Designing a minibinder for an AraC family transcriptional regulator

The starting design is a 73-residue helical minibinder, modelled against an AraC family transcriptional regulator. All structures here are computed, and every effect on binding comes from a calculated assessment of the interface rather than from an experiment.

Target sequence: MINLDKLAEIFASGTYEIEDVYRLVIQPKSILREFTTVKHGFLFIIRGGARICVNGTVYELHPGSVFHAAPGMQLDSQVIGQSEFEYYSLFYRLDKLGDVNCTHECDSHFKLEPGANPRVIELLIMLHQNAHTSGGIGKLRIKELFLSIMHQVLIGCRYRESGSSPSKRVIEEAIAYINGHYMNPITLDELAELHAMSTKRFSYFFHKYTGFRPIDYVVNYRMERASDLLKAGNFPIRDIAVSVGYANPLYFSRLFKKKFGVSPSAYTHKLDNHIY

Starting binder sequence: MDEEKQKLIEKIQALLDILMKYFKEGKMTQEQAEKFFAIYWDANALMPDEEATKKSLEIILKRLEKLKEEVEK

Structure prediction before any mutation:
Amino acid sequence: MINLDKLAEIFASGTYEIEDVYRLVIQPKSILREFTTVKHGFLFIIRGGARICVNGTVYELHPGSVFHAAPGMQLDSQVIGQSEFEYYSLFYRLDKLGDVNCTHECDSHFKLEPGANPRVIELLIMLHQNAHTSGGIGKLRIKELFLSIMHQVLIGCRYRESGSSPSKRVIEEAIAYINGHYMNPITLDELAELHAMSTKRFSYFFHKYTGFRPIDYVVNYRMERASDLLKAGNFPIRDIAVSVGYANPLYFSRLFKKKFGVSPSAYTHKLDNHIY
Amino acid sequence: MDEEKQKLIEKIQALLDILMKYFKEGKMTQEQAEKFFAIYWDANALMPDEEATKKSLEIILKRLEKLKEEVEK
């Protein structure tokens, strides 16, 4: 699943240029085999449908679908149905500035399903008409239109995501909260209250989407962080316990041994033997 | 497959490769690139089709030759 906020940040804050915008109308039964992408690009499907396969992942595209690929990807495509396949393709170049994690989404292939939206079609028509305009004001207009399109697409995706799984979004936010606050006391009541749920409902959905009861997830996360600190070396066991949220090092050691099969002290000795 | 059709297919593929190179090098206008990809889709549908006629392949070849001249102008 693509991270919509990270994708939005790339275009809201990054440096990029819109290089090409094309409109294509393709006959039924048309195929492309082993087509290698040359640029980062989006396809915006207007009417008809197609199947695209990338490295064993099959995408079925229909009106309103948005597909993305990065350079050097090999696509097998087939027009589906009896209708002409009409789409806009948009190619862009992304300059690598700032956080590398912000560009990660644009280096992958994915599909977005914002739903069919007449406003997006109107913006695509205008973008296509303006794509050949030279000069700084023309480039500004092209980016304005592209950002408007992306905003509408991402809002549509966010709306459909919320409508289909509001409890999943709550659990994802809860995981982010745990990962940022694990070193402090965390209670089930606190987590449920932060997300406006009963403890019973919160526990049910948390287990449904993560496979953990909420507090078991916190303990597991703390133990993983403790193992990272032990691997880094040069920290007393008591200090590691406190840093991951345990005032009592004996209790910490018991939990650690339960997860890793050995005490923290023995775990450190194993690491020293491997360094040998 | 008849020998004349195979020769047409080989010529078509050679032009597709040349025009793809021109596209990658940024030598096409928006309209030329749209024409190229429309022909590219049509050619890829016809070349493996046993029922494709020699005439249909000749039409594809002519479209590619005309486009190549336009791009090289």
């Amino acid at each position: 699943m693509i991270n919509l906020d990270k994708l939005a940040e790339i275009f809201a804050s990054g440096t990029y240029e819109i290089e090409d915008v094309y409109r294509l109308v393709i006959q039924p039964k048309s195929i492309l085999r082993e087509f290698t992408t040359v640029k980062h690009g989006f396809l915006f499907i207007i009417r008809g449908g197609a199947r695209i396969c990338v490295n064993g992942t099959v995408y079925e595209l229909h009106p309103g679908s948005v597909f993305h690929a990065a350079p050097g990807m090999q696509l097998d495509s087939q027009v589906i149905g009896q209708s002409e396949f009409e789409y806009y393709s948009l190619f862009y170049r992304l300059d690598k500035l700032g956080d590398v994690n912000c560009t990660h989404e644009c280096d992958s292939h994915f599909k977005l399903e914002p739903g069919a939206n007449p406003r997006v079609i109107e913006l695509l028509i205008m973008l296509h008409q303006n794509a050949h305009t030279s000069g700084g004001i023309g480039k500004l207009r092209i980016k304005e239109l592209f950002l408007s399109i992306m905003h509408q697409v991402l809002i549509g995706c966010r709306y459909r995501e919320s409508g289909s799984s509001p409890s999943k979004r709550v659990i994802e936010e809860a995981i982010a909260y745990i990962n940022g606050h694990y070193m402090n006391p965390i209670t089930l009541d606190e987590l449920a209250e932060l997300h406006a749920m009963s403890t019973k409902r919160f526990s049910y959905f948390f287990h449904k989407y993560t496979g953990f009861r909420p507090i078991d997830y916190v303990v597991n996360y703390r133990m993983e962080r403790a193992s990272d600190l032990l691997k880094a070396g040069n920290f007393p066991i008591r200090d590691i316990a406190v840093s991951v949220g345990y005032a009592n090092p004996l209790y910490f050691s018991r939990l650690f041994k339960k997860k890793f099969g050995v005490s923290p002290s023995a775990y450190t000795h194993k690491l020293d033997n491997h360094i040998y | 497959m008849d020998e004349e059709k195979q020769k047409l297919i080989e010529k078509i593929q050679a032009l597709l490769d040349i025009l793809m190179k021109y596209f990658k090098e940024g030598k096409m206008t928006q309209e030329q690139a749209e024409k190229f990809f429309a022909i590219y889709w049509d050619a890829n549908a016809l070349m493996p089709d046993e029922e494709a006629t020699k005439k249909s392949l000749e039409i594809i070849l002519k479209r590619l030759e005309k486009l190549k001249e336009e791009v090289e102008k």

The binder lays two helices against the target. From helix 1, M20, F23 and K24 meet a patch formed by target Y22, F35 and V38. On helix 2, Q30, A33 and E34 gather around target Y22, with Q30 and E34 also reaching target H128. Further along, binder F37, Y40, W41, N44 and A45 cover a surface that includes target L24, I26, the S30–L32 loop and F35.

Each mutant is compared with the parent, meaning the best design up to that point. Replacements always refer to binder residues.

1. Q: What does W41V, in helix 2, do to the starting design?

A: It is predicted to weaken binding greatly, and the parent stays. The tryptophan lies against target I26, S30, I31, L32, S77 and V79 and hydrogen-bonds to target Y87. Valine touches only I26 and S30, and binder N44 also loses its contact with target L32. A short, branched side chain probably cannot fill the space of the indole ring, and it has no group to bond with Y87.

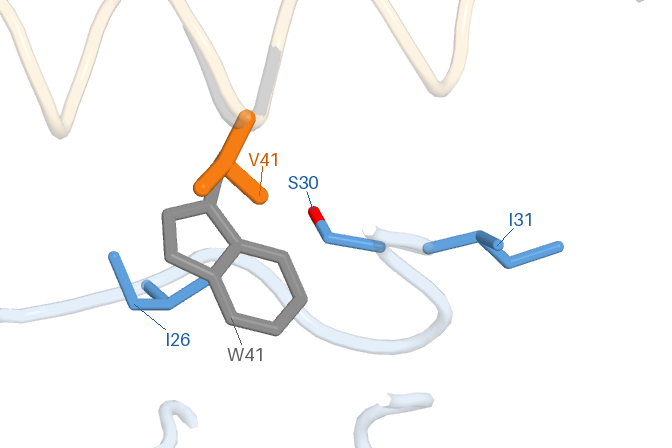
W41V beside target I26, S30 and I31, with the old binder laid onto the new pose, the old side chain in gray, the new one in orange and target residues in blue. Only one of the repeated predictions is pictured each time, with dashes for its possible hydrogen bonds; only those that persist from model to model count as bonds in the text.

2. Q: How does Q30N, also in helix 2, compare with the parent?

A: The mutant underperforms in silico and is dropped. Glutamine hydrogen-bonds to the backbones of target V21 and H128 while resting against target Y22 and H128. Asparagine retains only the Y22 contact. It offers the same amide on a chain one carbon shorter, which suggests that the amide needs the extra reach to find its partners.

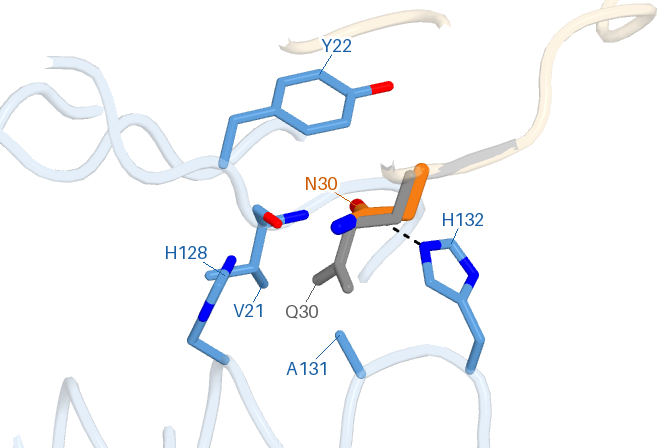
Q30N with target V21, Y22, H128, A131 and H132.

3. Q: What follows from E34N, a turn further along helix 2?

A: This is a far poorer predicted binder, so it is not kept. In the parent, glutamate leans on target Y22 and hydrogen-bonds to target H128 and to the backbone of target R23. The mutant cannot be placed on the target with confidence, leaving no reliable new contacts to compare. Asparagine is both shorter and uncharged, and this mutant alone cannot tell which difference matters.

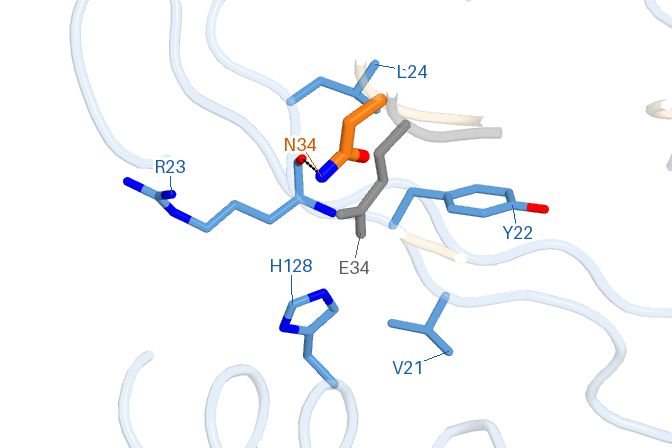
E34N with target V21, Y22, R23, L24 and H128.

4. Q: What is the effect of K24V, in helix 1?

A: The replacement is predicted to be harmless but brings no gain, and the parent keeps its lysine. Both side chains touch target V38. This contact seems to need only some hydrocarbon surface, which either the lysine stem or valine can supply, with little role for the positive charge.

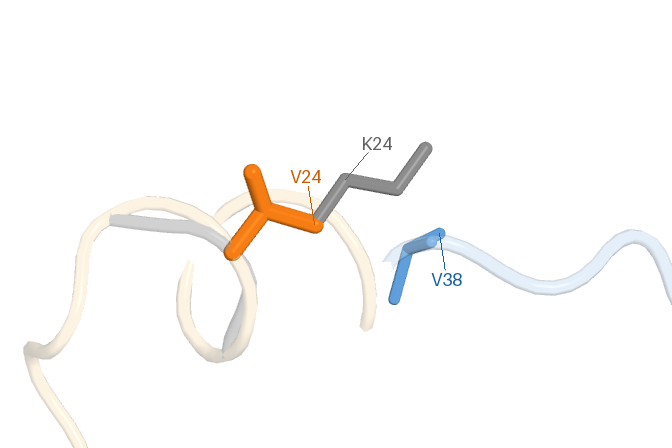
K24V next to target V38, with the old binder superimposed on the new pose.

5. Q: How does the design respond to F23L, in helix 1?

A: Predicted binding is essentially unchanged, and the replacement is not adopted. Phenylalanine sits against target Y22 and V38, whereas the smaller, nonaromatic leucine just grazes Y22. Since losing that packing costs so little, the phenyl ring probably contributes only modestly in this parent.

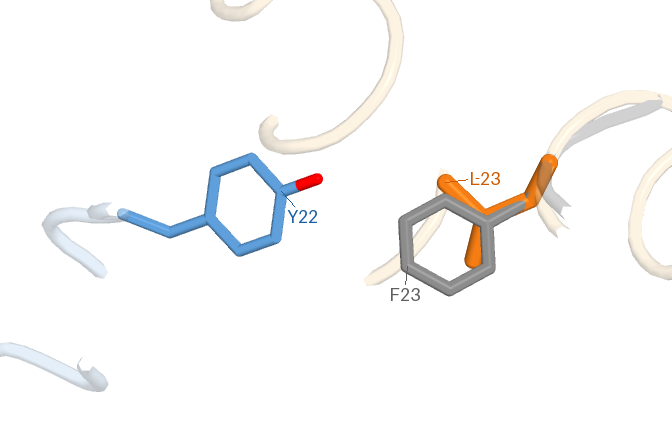
F23L near target Y22, with the old binder superimposed on the new pose.

6. Q: What happens with E34Q, in helix 2?

A: The mutant is predicted to bind much worse and is set aside. Like glutamate, glutamine touches target Y22 and hydrogen-bonds to target H128 and the R23 backbone, so the contacts do not explain the loss. The two side chains are nearly the same size, which points to the carboxylate itself. Its negative charge may make for stronger hydrogen bonds than a neutral amide can form, an inference that also fits E34N.

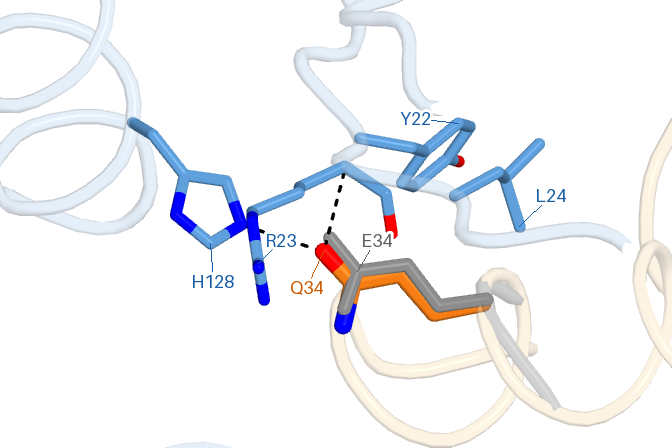
E34Q with target Y22, R23, L24 and H128, the old binder overlaid on the new pose.

7. Q: How does Q30K, in helix 2, fare?

A: It is predicted to be harmful, and glutamine stays. Lysine preserves the contacts with target Y22 and H128, including the hydrogen bond to the H128 backbone, and adds a contact with target H132. However, the bond to the target V21 backbone disappears, and binder N44 comes away from target L32. Both Q30N and Q30K lose the V21 bond, so this site may favor an amide at glutamine's length, able both to donate and to accept hydrogen bonds.

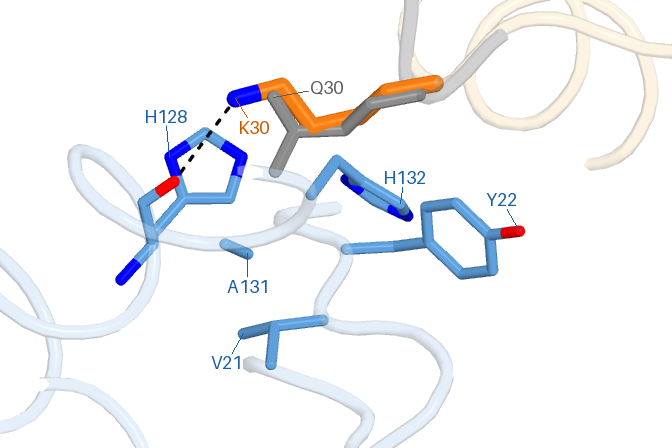
Q30K with target V21, Y22, H128, A131 and H132.

8. Q: What does W41L, in helix 2, do to predicted binding?

A: It is predicted to weaken binding, and the parent is retained. Of tryptophan's partners, leucine keeps only target I26 and L32, and the hydrogen bond to target Y87 is gone. The rest of the interface shifts too. Binder Q30 gains a contact with target H132 and binder E34 packs against target R23 and L24, but binder F37 and Y40 lose target F35, and binder K24 loses target V38. Hydrophobic character alone does not appear to replace the broad indole ring.

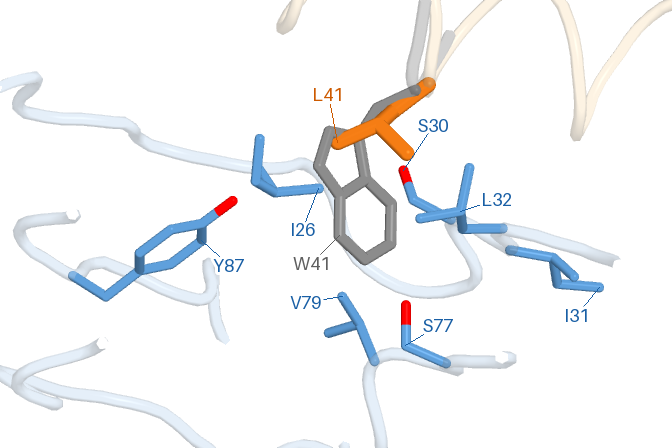
W41L with target I26, S30, I31, L32, S77, V79 and Y87.

9. Q: What comes of E34K, in helix 2?

A: The mutant underperforms badly in silico and is discarded. Its modelled position is too uncertain to show what replaces glutamate's contacts with target Y22, R23 and H128. Lysine reverses the charge, and its ammonium group cannot accept a hydrogen bond. That fits the idea that the site favors a negatively charged acceptor.

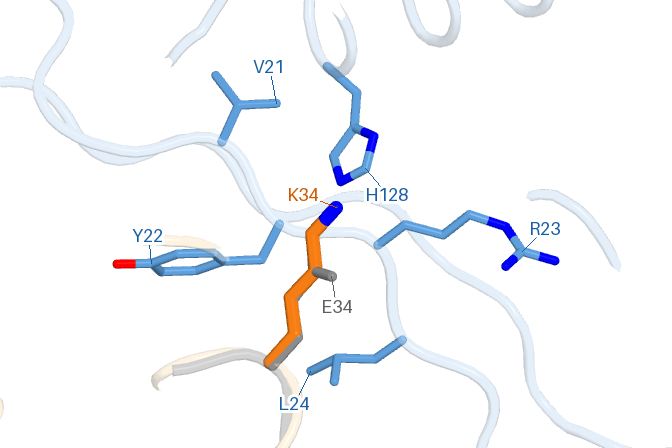
E34K laid onto the parent's pose, with target V21, Y22, R23, L24 and H128.

10. Q: How does W41Y, in helix 2, measure up?

A: This mutant is a poorer predicted binder, so tryptophan remains. Tyrosine holds on to target I26, S30, I31 and L32, but misses target S77 and V79 and makes no hydrogen bond to target Y87. Binder E34 gains packing against target R23, while binder Y40 and N44 lose target F35 and L32, respectively. Valine, leucine and tyrosine all miss S77, V79 and Y87, which suggests that the size and shape of the indole and its NH donor suit this pocket.

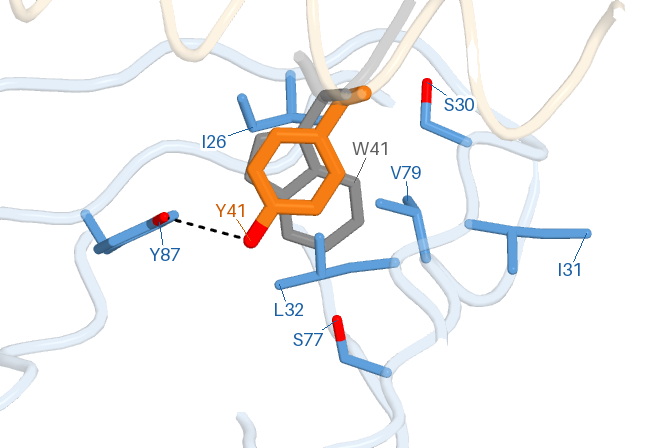
W41Y with target I26, S30, I31, L32, S77, V79 and Y87.

11. Q: What is the result of P48N, at the far end of helix 2?

A: The mutant outperforms the parent in silico and takes its place. Proline only brushes target I31, whereas asparagine settles against target I31 and R33. Elsewhere, binder N44 gains a hydrogen bond to the target R33 backbone, binder M20 reaches target V38, and binder F23 reaches target K39. Removing proline's rigid ring may let the helix end fit the target loop more closely, so the benefit need not come from the new side chain alone.

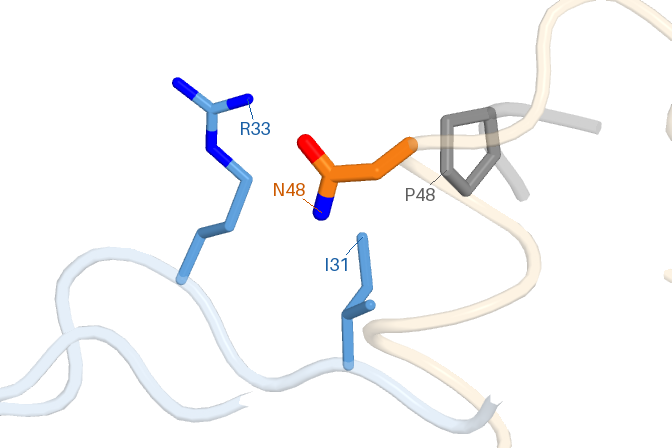
P48N with target I31 and R33.

12. Q: With P48N in place, what does E34L do in helix 2?

A: It is predicted to be very harmful, and the P48N parent stands. No dependable bound arrangement emerges for the mutant. Leucine has neither a charge nor any side-chain group that could make glutamate's hydrogen bonds to target H128 and the R23 backbone. Asparagine, glutamine, lysine and leucine all carry a large predicted cost here, and the missing carboxylate is the likeliest common cause.

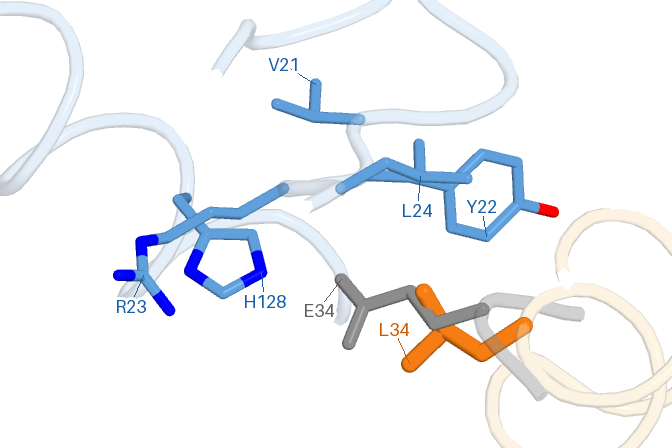
E34L with target V21, Y22, R23, L24 and H128.

13. Q: How does N44S, in helix 2, affect the P48N parent?

A: It is predicted to strengthen binding, and P48N/N44S becomes the parent. Asparagine touches target L32 and hydrogen-bonds to the target R33 backbone. Serine does both and also bonds to the backbone of target I31. Its compact hydroxyl, which can donate and accept, probably fits more snugly against the main chain of this loop.

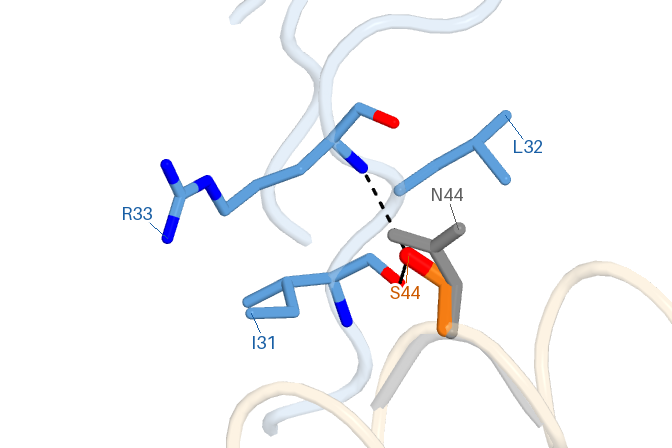
N44S with target I31, L32 and R33.

14. Q: What does F23W, in helix 1, do to the P48N/N44S parent?

A: The mutant is predicted to bind better, and the replacement is kept. In this parent, phenylalanine contacts target Y22, V38, K39 and F91, and its backbone hydrogen-bonds to K39. Tryptophan keeps that packing and gains a hydrogen bond to Y22, although the backbone bond to K39 is no longer seen. The indole's broader face and NH group may add something that neither phenylalanine nor leucine offers, though leucine was tried only in the earlier parent.

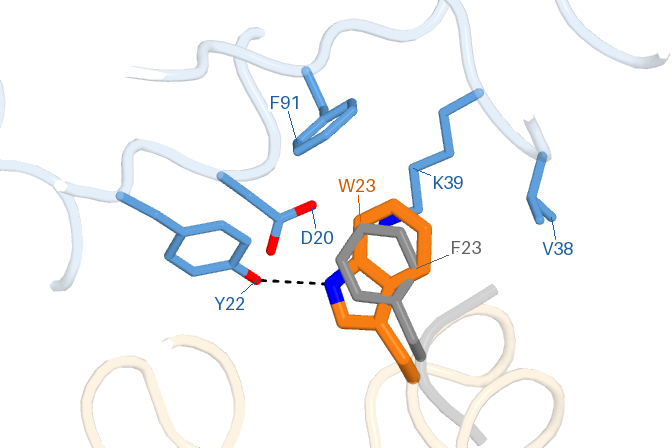
F23W with target D20, Y22, V38, K39 and F91.

The best design overall is F23W/N44S/P48N. It is predicted to bind far better than the starting design, and its interface is modelled with confidence.

Final binder sequence: MDEEKQKLIEKIQALLDILMKYWKEGKMTQEQAEKFFAIYWDASALMNDEEATKKSLEIILKRLEKLKEEVEK

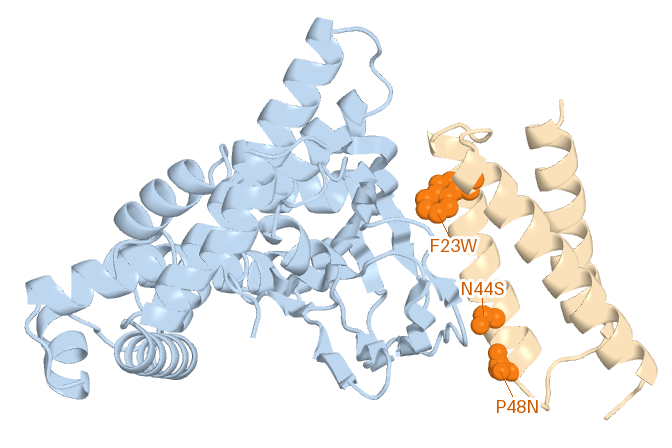
The whole final complex, with the target in pale blue, the binder in pale orange and the side chains that differ from the start as orange spheres.

In the final model, binder S44 still bonds to the target R33 backbone, but the hydrogen bond to target I31 now comes from the backbone of binder A45. Binder N48 rests against target R33, and binder W41 also reaches target F85.

The predictions favor a binder anchored by E34, W41 and Q30 on helix 2. Position 34 calls for glutamate beside target H128 and the R23 backbone, and even glutamine is a poor substitute. Position 41 calls for tryptophan to span the pocket from target I26 and the S30–L32 loop to S77, V79 and Y87. Position 30 favors glutamine, which bridges the backbones of target V21 and H128.

Around these anchors, the predictions prefer serine at 44 and asparagine at 48 along the target I31–R33 loop, and tryptophan at 23 against target Y22, V38, K39 and F91. Position 24 accepts lysine or valine. Binder M20, F37 and Y40 supply nonpolar packing around target F35, but their importance is untested. The changes to avoid are neutral or positive side chains at 34, smaller ones at 41, asparagine or lysine at 30, and a return to proline at 48.